Client: The target is a DUF1203 domain-containing protein: MNFQIKALPKTEFEHLFEMTNAELAEHQACRQVVTAKPGTPCRVSMAEAEVGETVILLNYAHQPEKSPYQASHAIFVREHVEQAEIAINDVPDVIRSRLISVRLFDFDHMMVDADVVPGNTVSSVISKALEKPEIAYIHLHNAKPGCFAASVHRTD

The starting nanobody, numbered sequentially along its chain, is: EVQLVESGGGLVQPGGSLRLSCAASGFTFKYYPMSWVRQAPGKGLEWIGRITPTGRTKYNPSLESLVTISRDNSKNTLYLQMNSLRAEDTATYYCARDTVPEYSYSLVMDYWGQGTTVTVSS

Predicted structure:
Amino acid sequence: MNFQIKALPKTEFEHLFEMTNAELAEHQACRQVVTAKPGTPCRVSMAEAEVGETVILLNYAHQPEKSPYQASHAIFVREHVEQAEIAINDVPDVIRSRLISVRLFDFDHMMVDADVVPGNTVSSVISKALEKPEIAYIHLHNAKPGCFAASVHRTD
Amino acid sequence: EVQLVESGGGLVQPGGSLRLSCAASGFTFKYYPMSWVRQAPGKGLEWIGRITPTGRTKYNPSLESLVTISRDNSKNTLYLQMNSLRAEDTATYYCARDTVPEYSYSLVMDYWGQGTTVTVSS
């Protein structure tokens, strides 16, 4: 099954870039300076932030739909990057290099199955999972910290 | 190309029953939820219900007792059974393909049929 992983759009986060540290705190967010690479995967660029770069850590509602699985988690975004264009069936290095929680959702936004796999196997796991008609989309999380990494949809 | 073709409309007496069909082509039908929508003359669109690829249904609460949606994935066909029809059920009935957009988890109807007209009259 063909699939596409989607990076988050830059426009969802642009309002944070002009805020002071006090204003960010009111929005459950903060700035951090990156001290090591890897360790700061950006959900907009789908790449690791560089050492010395300032990023925003924020609480992102990655599952906003009404269901028992409604959820949010902390993510990093870089201020001066464009939304990554990820090719059909391609998996970014920030995902391939990590242990990944693969979470399968139906059309009622219920999680119907899940597994934890090495990121370098996630392409075949996604492709096989999307052959099941009951699966509407997949969420990928970094298994160790639990954060949302990306969404995945069937594509033509 | 995605095509949805409704059939089975026509004139029916009050209290009657009618079964509408929607023939789907140009996509892998079994992967998509499907909806029925109607539009009475001079009115807005009214969502009737949807059916998932595996057969789970949700209905507009105001119509739930009057309609049954089913599908046959082997025939690429969607059905709407309507019972106890009233003059107020006179409308054009459309089938639509549902999808989950990449940035929104609300289902949206991305392709529509041309509609079939049902007239409930003596």

Consultant: Every structure and binding effect here is a computed prediction, plausible at best, and none is a measurement.

Client: The binder's Pro33, in CDR1, rests against the target's Phe107. What does P33W do?

Consultant: This variant is predicted to bind far worse, with no reliable placement on the target. An indole probably needs more room beside Phe107 than the compact proline ring occupies.

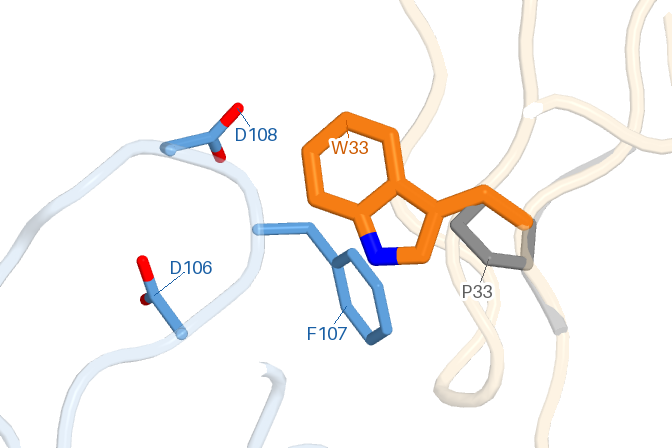
P33W laid onto the parent's pose near target Asp106, Phe107 and Asp108, with the old side chain gray, the new one orange and target residues blue. Throughout, dashed lines are the polar contacts of just the one model drawn; a bond that most other predictions lack is treated as absent in the text.

Client: What about Y31V/Y103F? The binder's Tyr31 touches the target's Met1, Glu131, Pro133 and Arg154 and hydrogen-bonds to the Glu131 backbone. In CDR3, Tyr103 touches target Pro9 and hydrogen-bonds to Gln83.

Consultant: The pair is predicted to bind worse. Val31 loses Glu131 but keeps its other neighbours, while Phe103 lies along target Ala7, Leu8 and Pro9 without the Gln83 bond. Elsewhere, binder Thr54 reaches Pro133, Arg97 pairs with target Asp156, and Tyr105 loses a backbone hydrogen bond with target His109. The missing hydroxyls may outweigh the gains, though neither substitution is isolated.

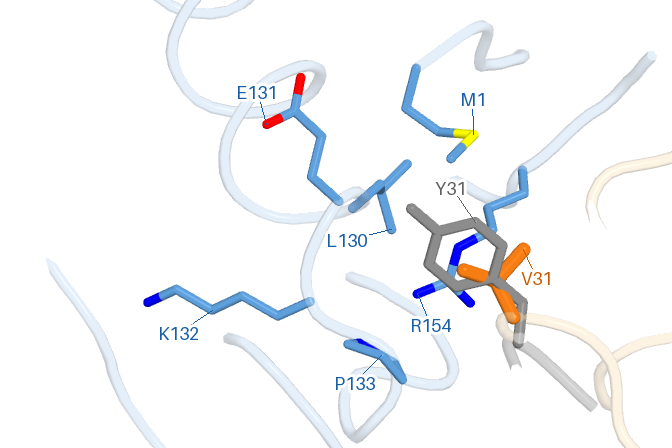
Y31V among target Met1, Glu131, Pro133 and Arg154.

Client: And Y31Q alone, replacing the ring that sits against the target's Met1 and Pro133?

Consultant: It is predicted to bind far worse, and no dependable complex emerges. Glutamine can donate a hydrogen bond, but presumably cannot replace the broad, rigid surface of the ring.

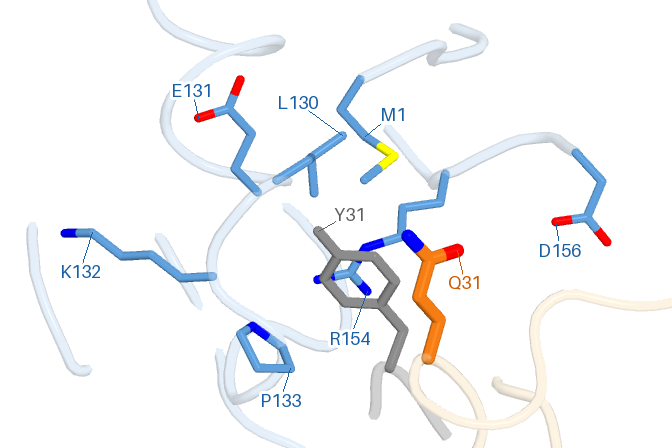
Y31Q with target Met1, Glu131, Pro133, Arg154 and Asp156.

Client: In CDR2, Lys58 forms a salt bridge with the target's Asp108. How does K58D fare?

Consultant: The prediction is worse binding. The bridge disappears and Asp58 puts a negative charge close to Asp108, so repulsion likely replaces attraction.

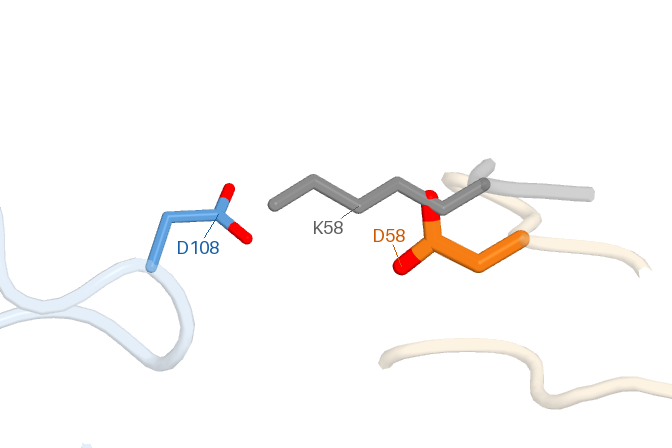
K58D beside target Asp108.

Client: Y31H/Y105H changes the binder's Tyr31 again, along with Tyr105 in CDR3. That residue contacts the target's Pro64, Glu65, Tyr137 and His139, with hydrogen bonds to His139 and, through the backbone, His109. What happens?

Consultant: This variant is predicted to bind far worse and has no trustworthy docking position. Histidine is aromatic but shorter and more polar, so it may underfill either site.

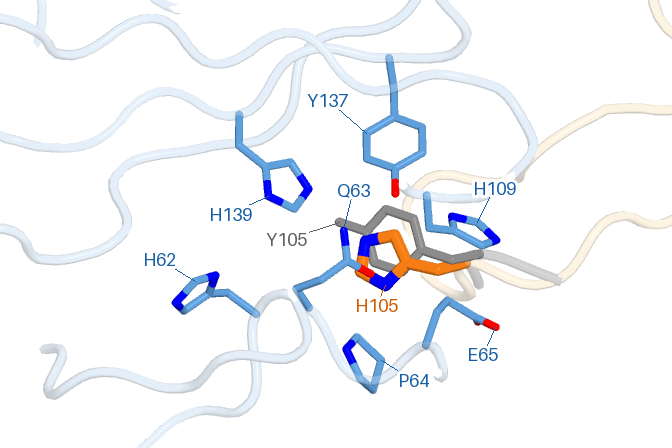
Y105H with target Pro64, Glu65, His109, Tyr137 and His139.

Client: How about Y31V/P53I? Tyr31 borders the target's Pro133, and Pro53 in CDR2 touches both that proline and Phe107.

Consultant: Far worse binding is predicted, with the arrangement too uncertain to read contacts. Y31V does less damage when paired with Y103F, which suggests that the branched isoleucine adds a problem, perhaps crowding or a changed loop shape.

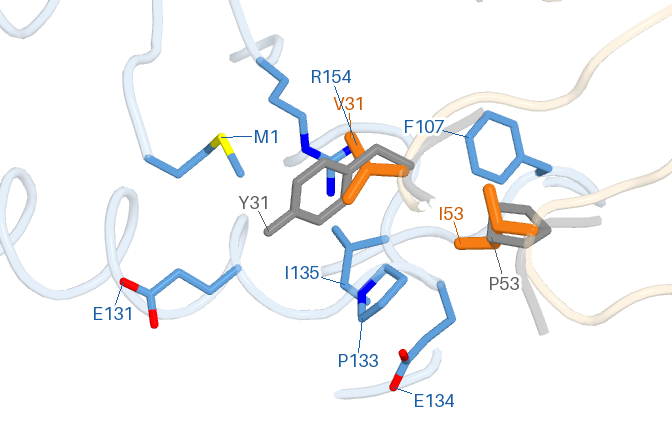
Y31V/P53I near target Met1, Phe107, Glu131, Pro133 and Arg154.

Client: Asp98 in CDR3 makes no consistent contact with the target. What comes of D98L?

Consultant: It is predicted to bind better, and D98L joins the parent sequence. Leu98 makes no consistent contact either, so the contacts do not explain the gain. Exchanging a charge for a hydrophobic group might help CDR3 settle into a suitable shape.

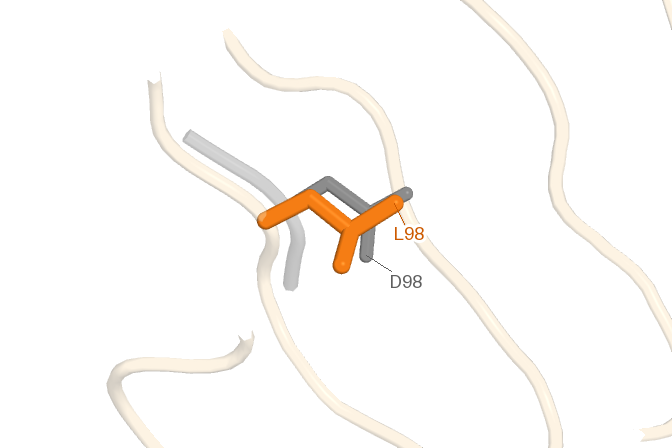
D98L, with no target residue near enough to be drawn.

Client: On that parent, consider E102R/Y105E. The binder's Glu102 has a salt bridge to target Lys6. Tyr105 has its earlier contacts plus a hydrogen bond to the target's His62 backbone.

Consultant: Together they are predicted to bind worse. Arg102 gives up the salt bridge, although it touches and hydrogen-bonds with target Gln4 and Lys6. Glu105 retains only the Tyr137 contact and the His139 hydrogen bond. Lost charge pairing, lost ring packing or both could be responsible.

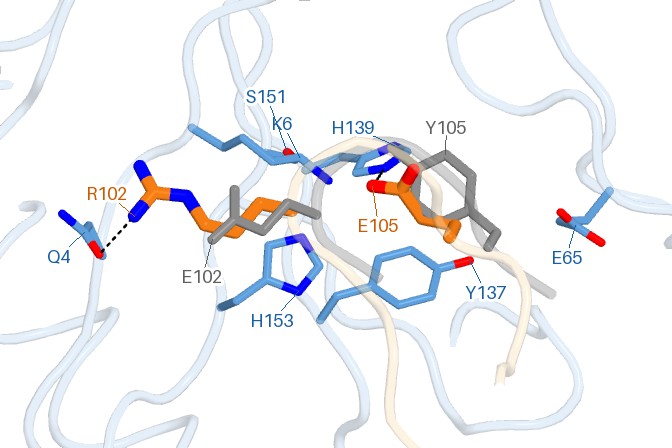
E102R/Y105E with target Gln4, Lys6, Glu65, Tyr137 and His139.

Client: The binder's Tyr31 lies against both Arg154 and Glu131 of the target. What does Y31E give?

Consultant: A variant predicted to bind far worse, with no settled binding mode. Glutamate could in principle pair with the arginine, but it lacks the ring and cannot donate a hydrogen bond to the Glu131 backbone, which probably matters more.

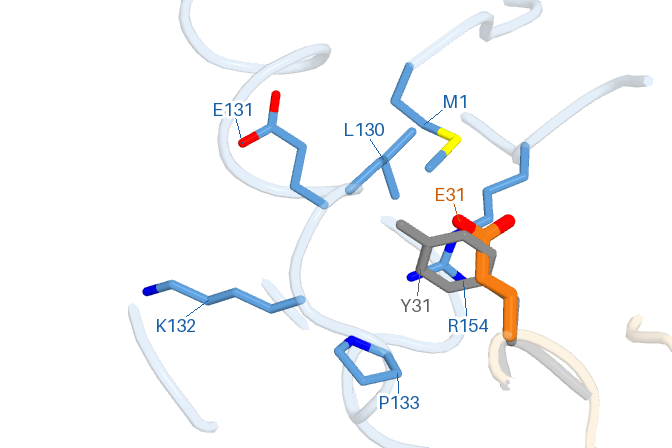
Y31E surrounded by target Met1, Glu131, Pro133 and Arg154.

Client: And Y31D/S106R? It replaces the same tyrosine and also Ser106 in CDR3, which only grazes the target's Glu65.

Consultant: This one is predicted to bind far worse, leaving no credible interface to inspect. Given the other results at position 31, the short, charged aspartate is the likely cause. The arginine's own effect cannot be separated here.

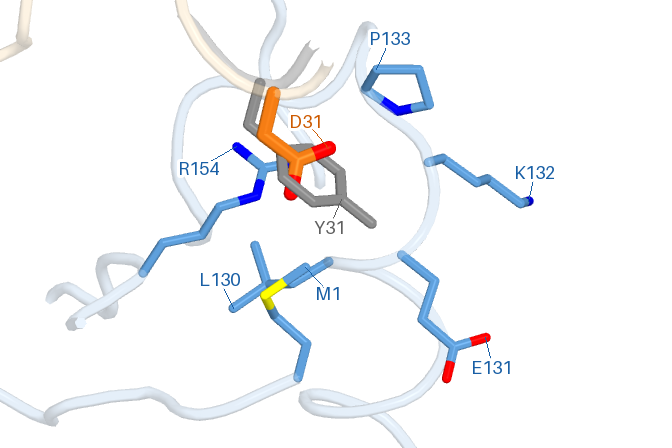
Y31D near target Met1, Glu131, Pro133 and Arg154.

Client: P53N/S106F alters the binder's proline against target Phe107 and Pro133, and its serine at the edge of Glu65. What is the result?

Consultant: Predicted binding is far worse, and the nanobody finds no convincing position. Asparagine may sacrifice proline's nonpolar fit and backbone restraint, or phenylalanine may be too bulky at 106.

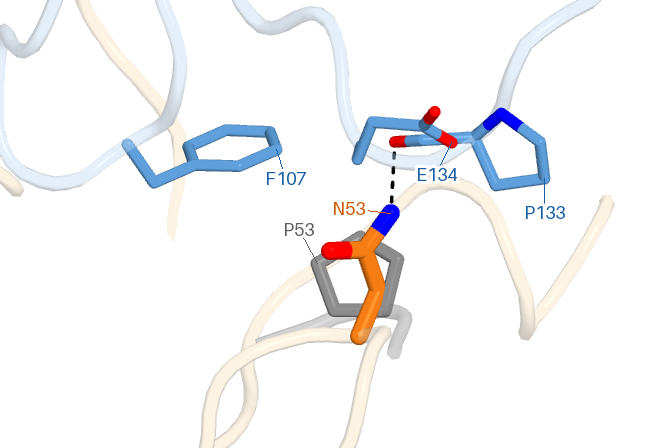
P53N beside target Phe107, Pro133 and Glu134.

Client: What about Y31R/P53Y, where both original binder residues lean on the target's Pro133?

Consultant: The variant is predicted to bind far worse, and its contacts cannot be assigned reliably. Arg31 might be repelled by target Arg154, while Tyr53 might overfill the space beside Pro133.

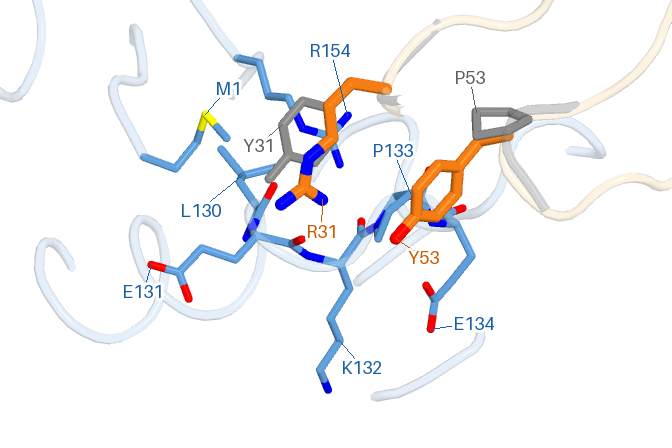
Y31R/P53Y laid onto the parent's pose, with target Met1, Glu131, Pro133, Glu134 and Arg154.

Client: Take Y105R alone. The binder's tyrosine spans the target's Pro64, Glu65, Tyr137 and His139, and hydrogen-bonds with His62, His109 and His139.

Consultant: It is predicted to bind about as well as the parent sequence, which keeps Tyr105. Arg105 preserves the His62 and His139 hydrogen bonds and still lies against Pro64, Glu65 and Tyr137, though the His109 bond and His139 packing go. Its long chain and flat, hydrogen-donating tip apparently cover much of tyrosine's role.

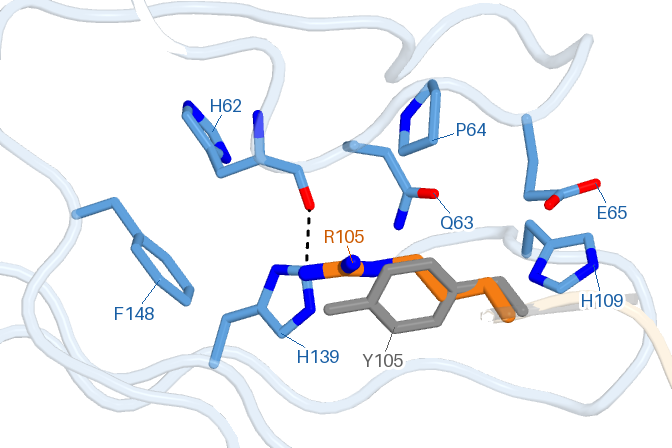
Y105R with target His62, Pro64, Glu65, His109 and His139.

Client: How does Y31Q behave with D98L present? The binder's tyrosine still contacts target Met1, Glu131, Pro133 and Arg154.

Consultant: Again it is predicted to bind far worse, without a well-defined complex. The CDR3 substitution does not seem to lessen the dependence on this ring.

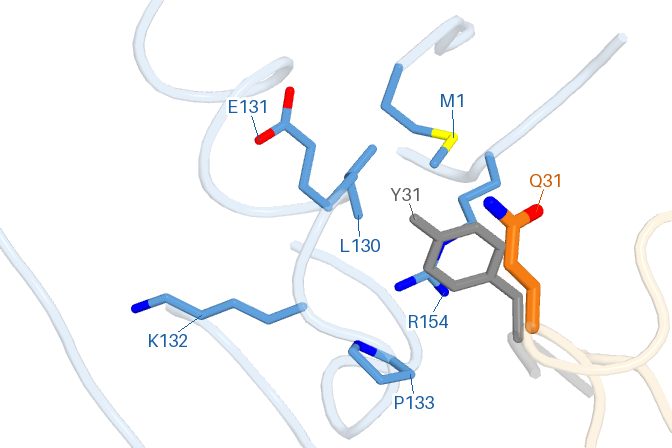
Y31Q among target Met1, Glu131, Pro133 and Arg154.

Client: What does Y103P do? The binder's Tyr103 rests on target Pro9 and hydrogen-bonds to Gln83.

Consultant: This variant is predicted to bind better, so the parent sequence now carries D98L/Y103P. Pro103 touches target Glu12 instead. Meanwhile, binder Glu102 loses its salt bridge to Lys6, and Tyr105 no longer rests against Glu65. Those contacts hardly account for an improvement, but proline may restrict CDR3 to a favorable bend.

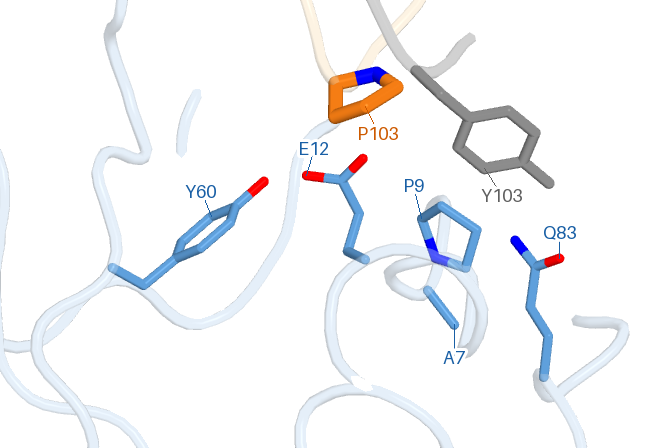
Y103P with target Ala7, Pro9, Glu12, Tyr60 and Gln83.

Client: And T52V/Y105R? Thr52 in CDR2 just brushes target Phe107. Tyr105 now contacts the target's Pro64, Tyr137 and His139, keeping its His139 hydrogen bond.

Consultant: Worse binding is predicted. Val52 sits more fully against Phe107, but Arg105 holds only Pro64. The binder's Ser104 takes over the Tyr137 contact and His139 bond, and Ser106 gains a backbone hydrogen bond with target Glu65. Arginine may fit less well in the loop containing Pro103, although a cost from valine cannot be excluded.

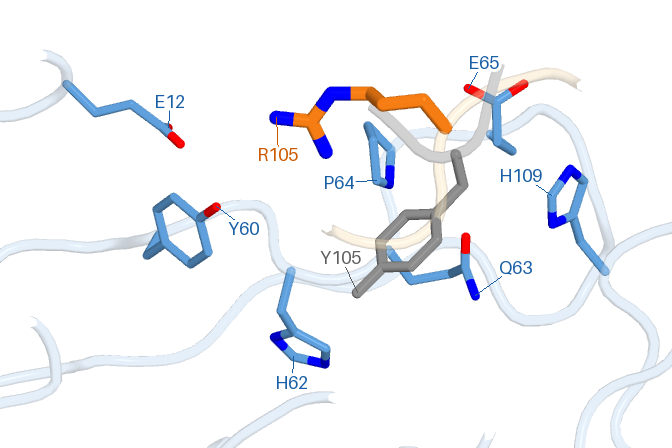
Y105R near target Glu12, His62, Pro64, Glu65 and His109.

Client: In F27Y/P53G, Phe27 of CDR1 scarcely reaches target Asp156, while Pro53 sits against target Phe107 and Pro133. How does that compare?

Consultant: It is predicted to bind worse than the parent sequence. Tyr27 remains marginal, and Gly53 has no lasting contact. Binder Lys30 picks up Pro133, Tyr105 regains Glu65, and Glu102 shifts from target Lys6 to His153. Losing proline's packing and stiffness is the likelier cause, though the pair cannot establish that.

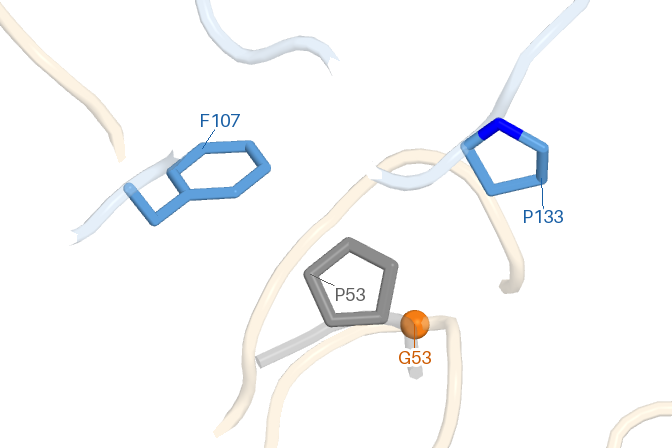
P53G beside target Phe107 and Pro133.

Client: What about P101G/S106R in CDR3? Pro101 has no regular contact with the target, and Ser106 only skims its Glu65.

Consultant: The pair is predicted to bind better, and both substitutions enter the parent sequence. Arg106 forms a salt bridge with Glu65, and Gly101 lightly touches target His153. Binder Thr52 now rests on Phe107, Val100 reaches target Ala136, and Glu102 recovers its salt bridge to Lys6. The new charge pair and a freer backbone may both contribute. This also suggests that Y31D/S106R suffers mainly from losing Tyr31.

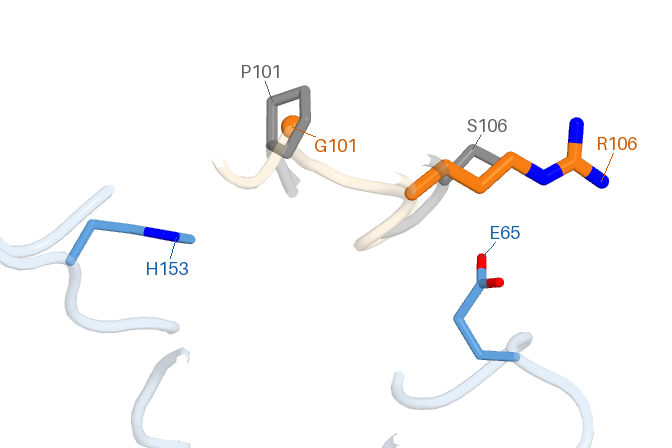
P101G/S106R with target Glu65 and His153.

Client: Which design comes out best overall?

Consultant: The one carrying D98L/P101G/Y103P/S106R. It is predicted to bind far better than the starting nanobody, with a confidently modelled interface. Its sequence is: EVQLVESGGGLVQPGGSLRLSCAASGFTFKYYPMSWVRQAPGKGLEWIGRITPTGRTKYNPSLESLVTISRDNSKNTLYLQMNSLRAEDTATYYCARLTVGEPSYRLVMDYWGQGTTVTVSS

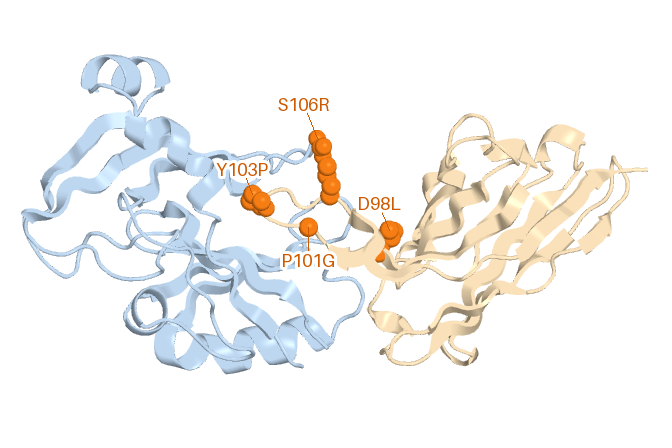
The whole final complex, with the target pale blue, the binder pale orange and the side chains that differ from the start as orange spheres.

Client: What does this target want from a binder?

Consultant: Most clearly, the predictions favor tyrosine at binder position 31, with its ring among the target's Met1, Pro133 and Arg154 and a hydrogen bond to the Glu131 backbone. Around target Phe107 they favor compact or aliphatic side chains, supplied by the binder's Pro33, Thr52, Pro53, Val100 and Leu107. Position 105 suits a large side chain that reaches target Pro64 and Tyr137 and hydrogen-bonds to His139. Tyrosine does this consistently, while arginine matches it in only one setting.

They also favor complementary charges: binder Arg50, Arg56 and Lys58 around target Asp108, Arg106 opposite target Glu65, and Glu102 opposite target Lys6. All the predicted gains come from CDR3, where Leu98, Gly101 and Pro103 may act through loop shape more than through contact.

The predictions argue against replacing Tyr31, putting a bulky ring at 33 or placing an acid at 58. Replacing Pro53 or shortening the side chain at 105 also looks unfavorable, although that evidence comes only from paired substitutions.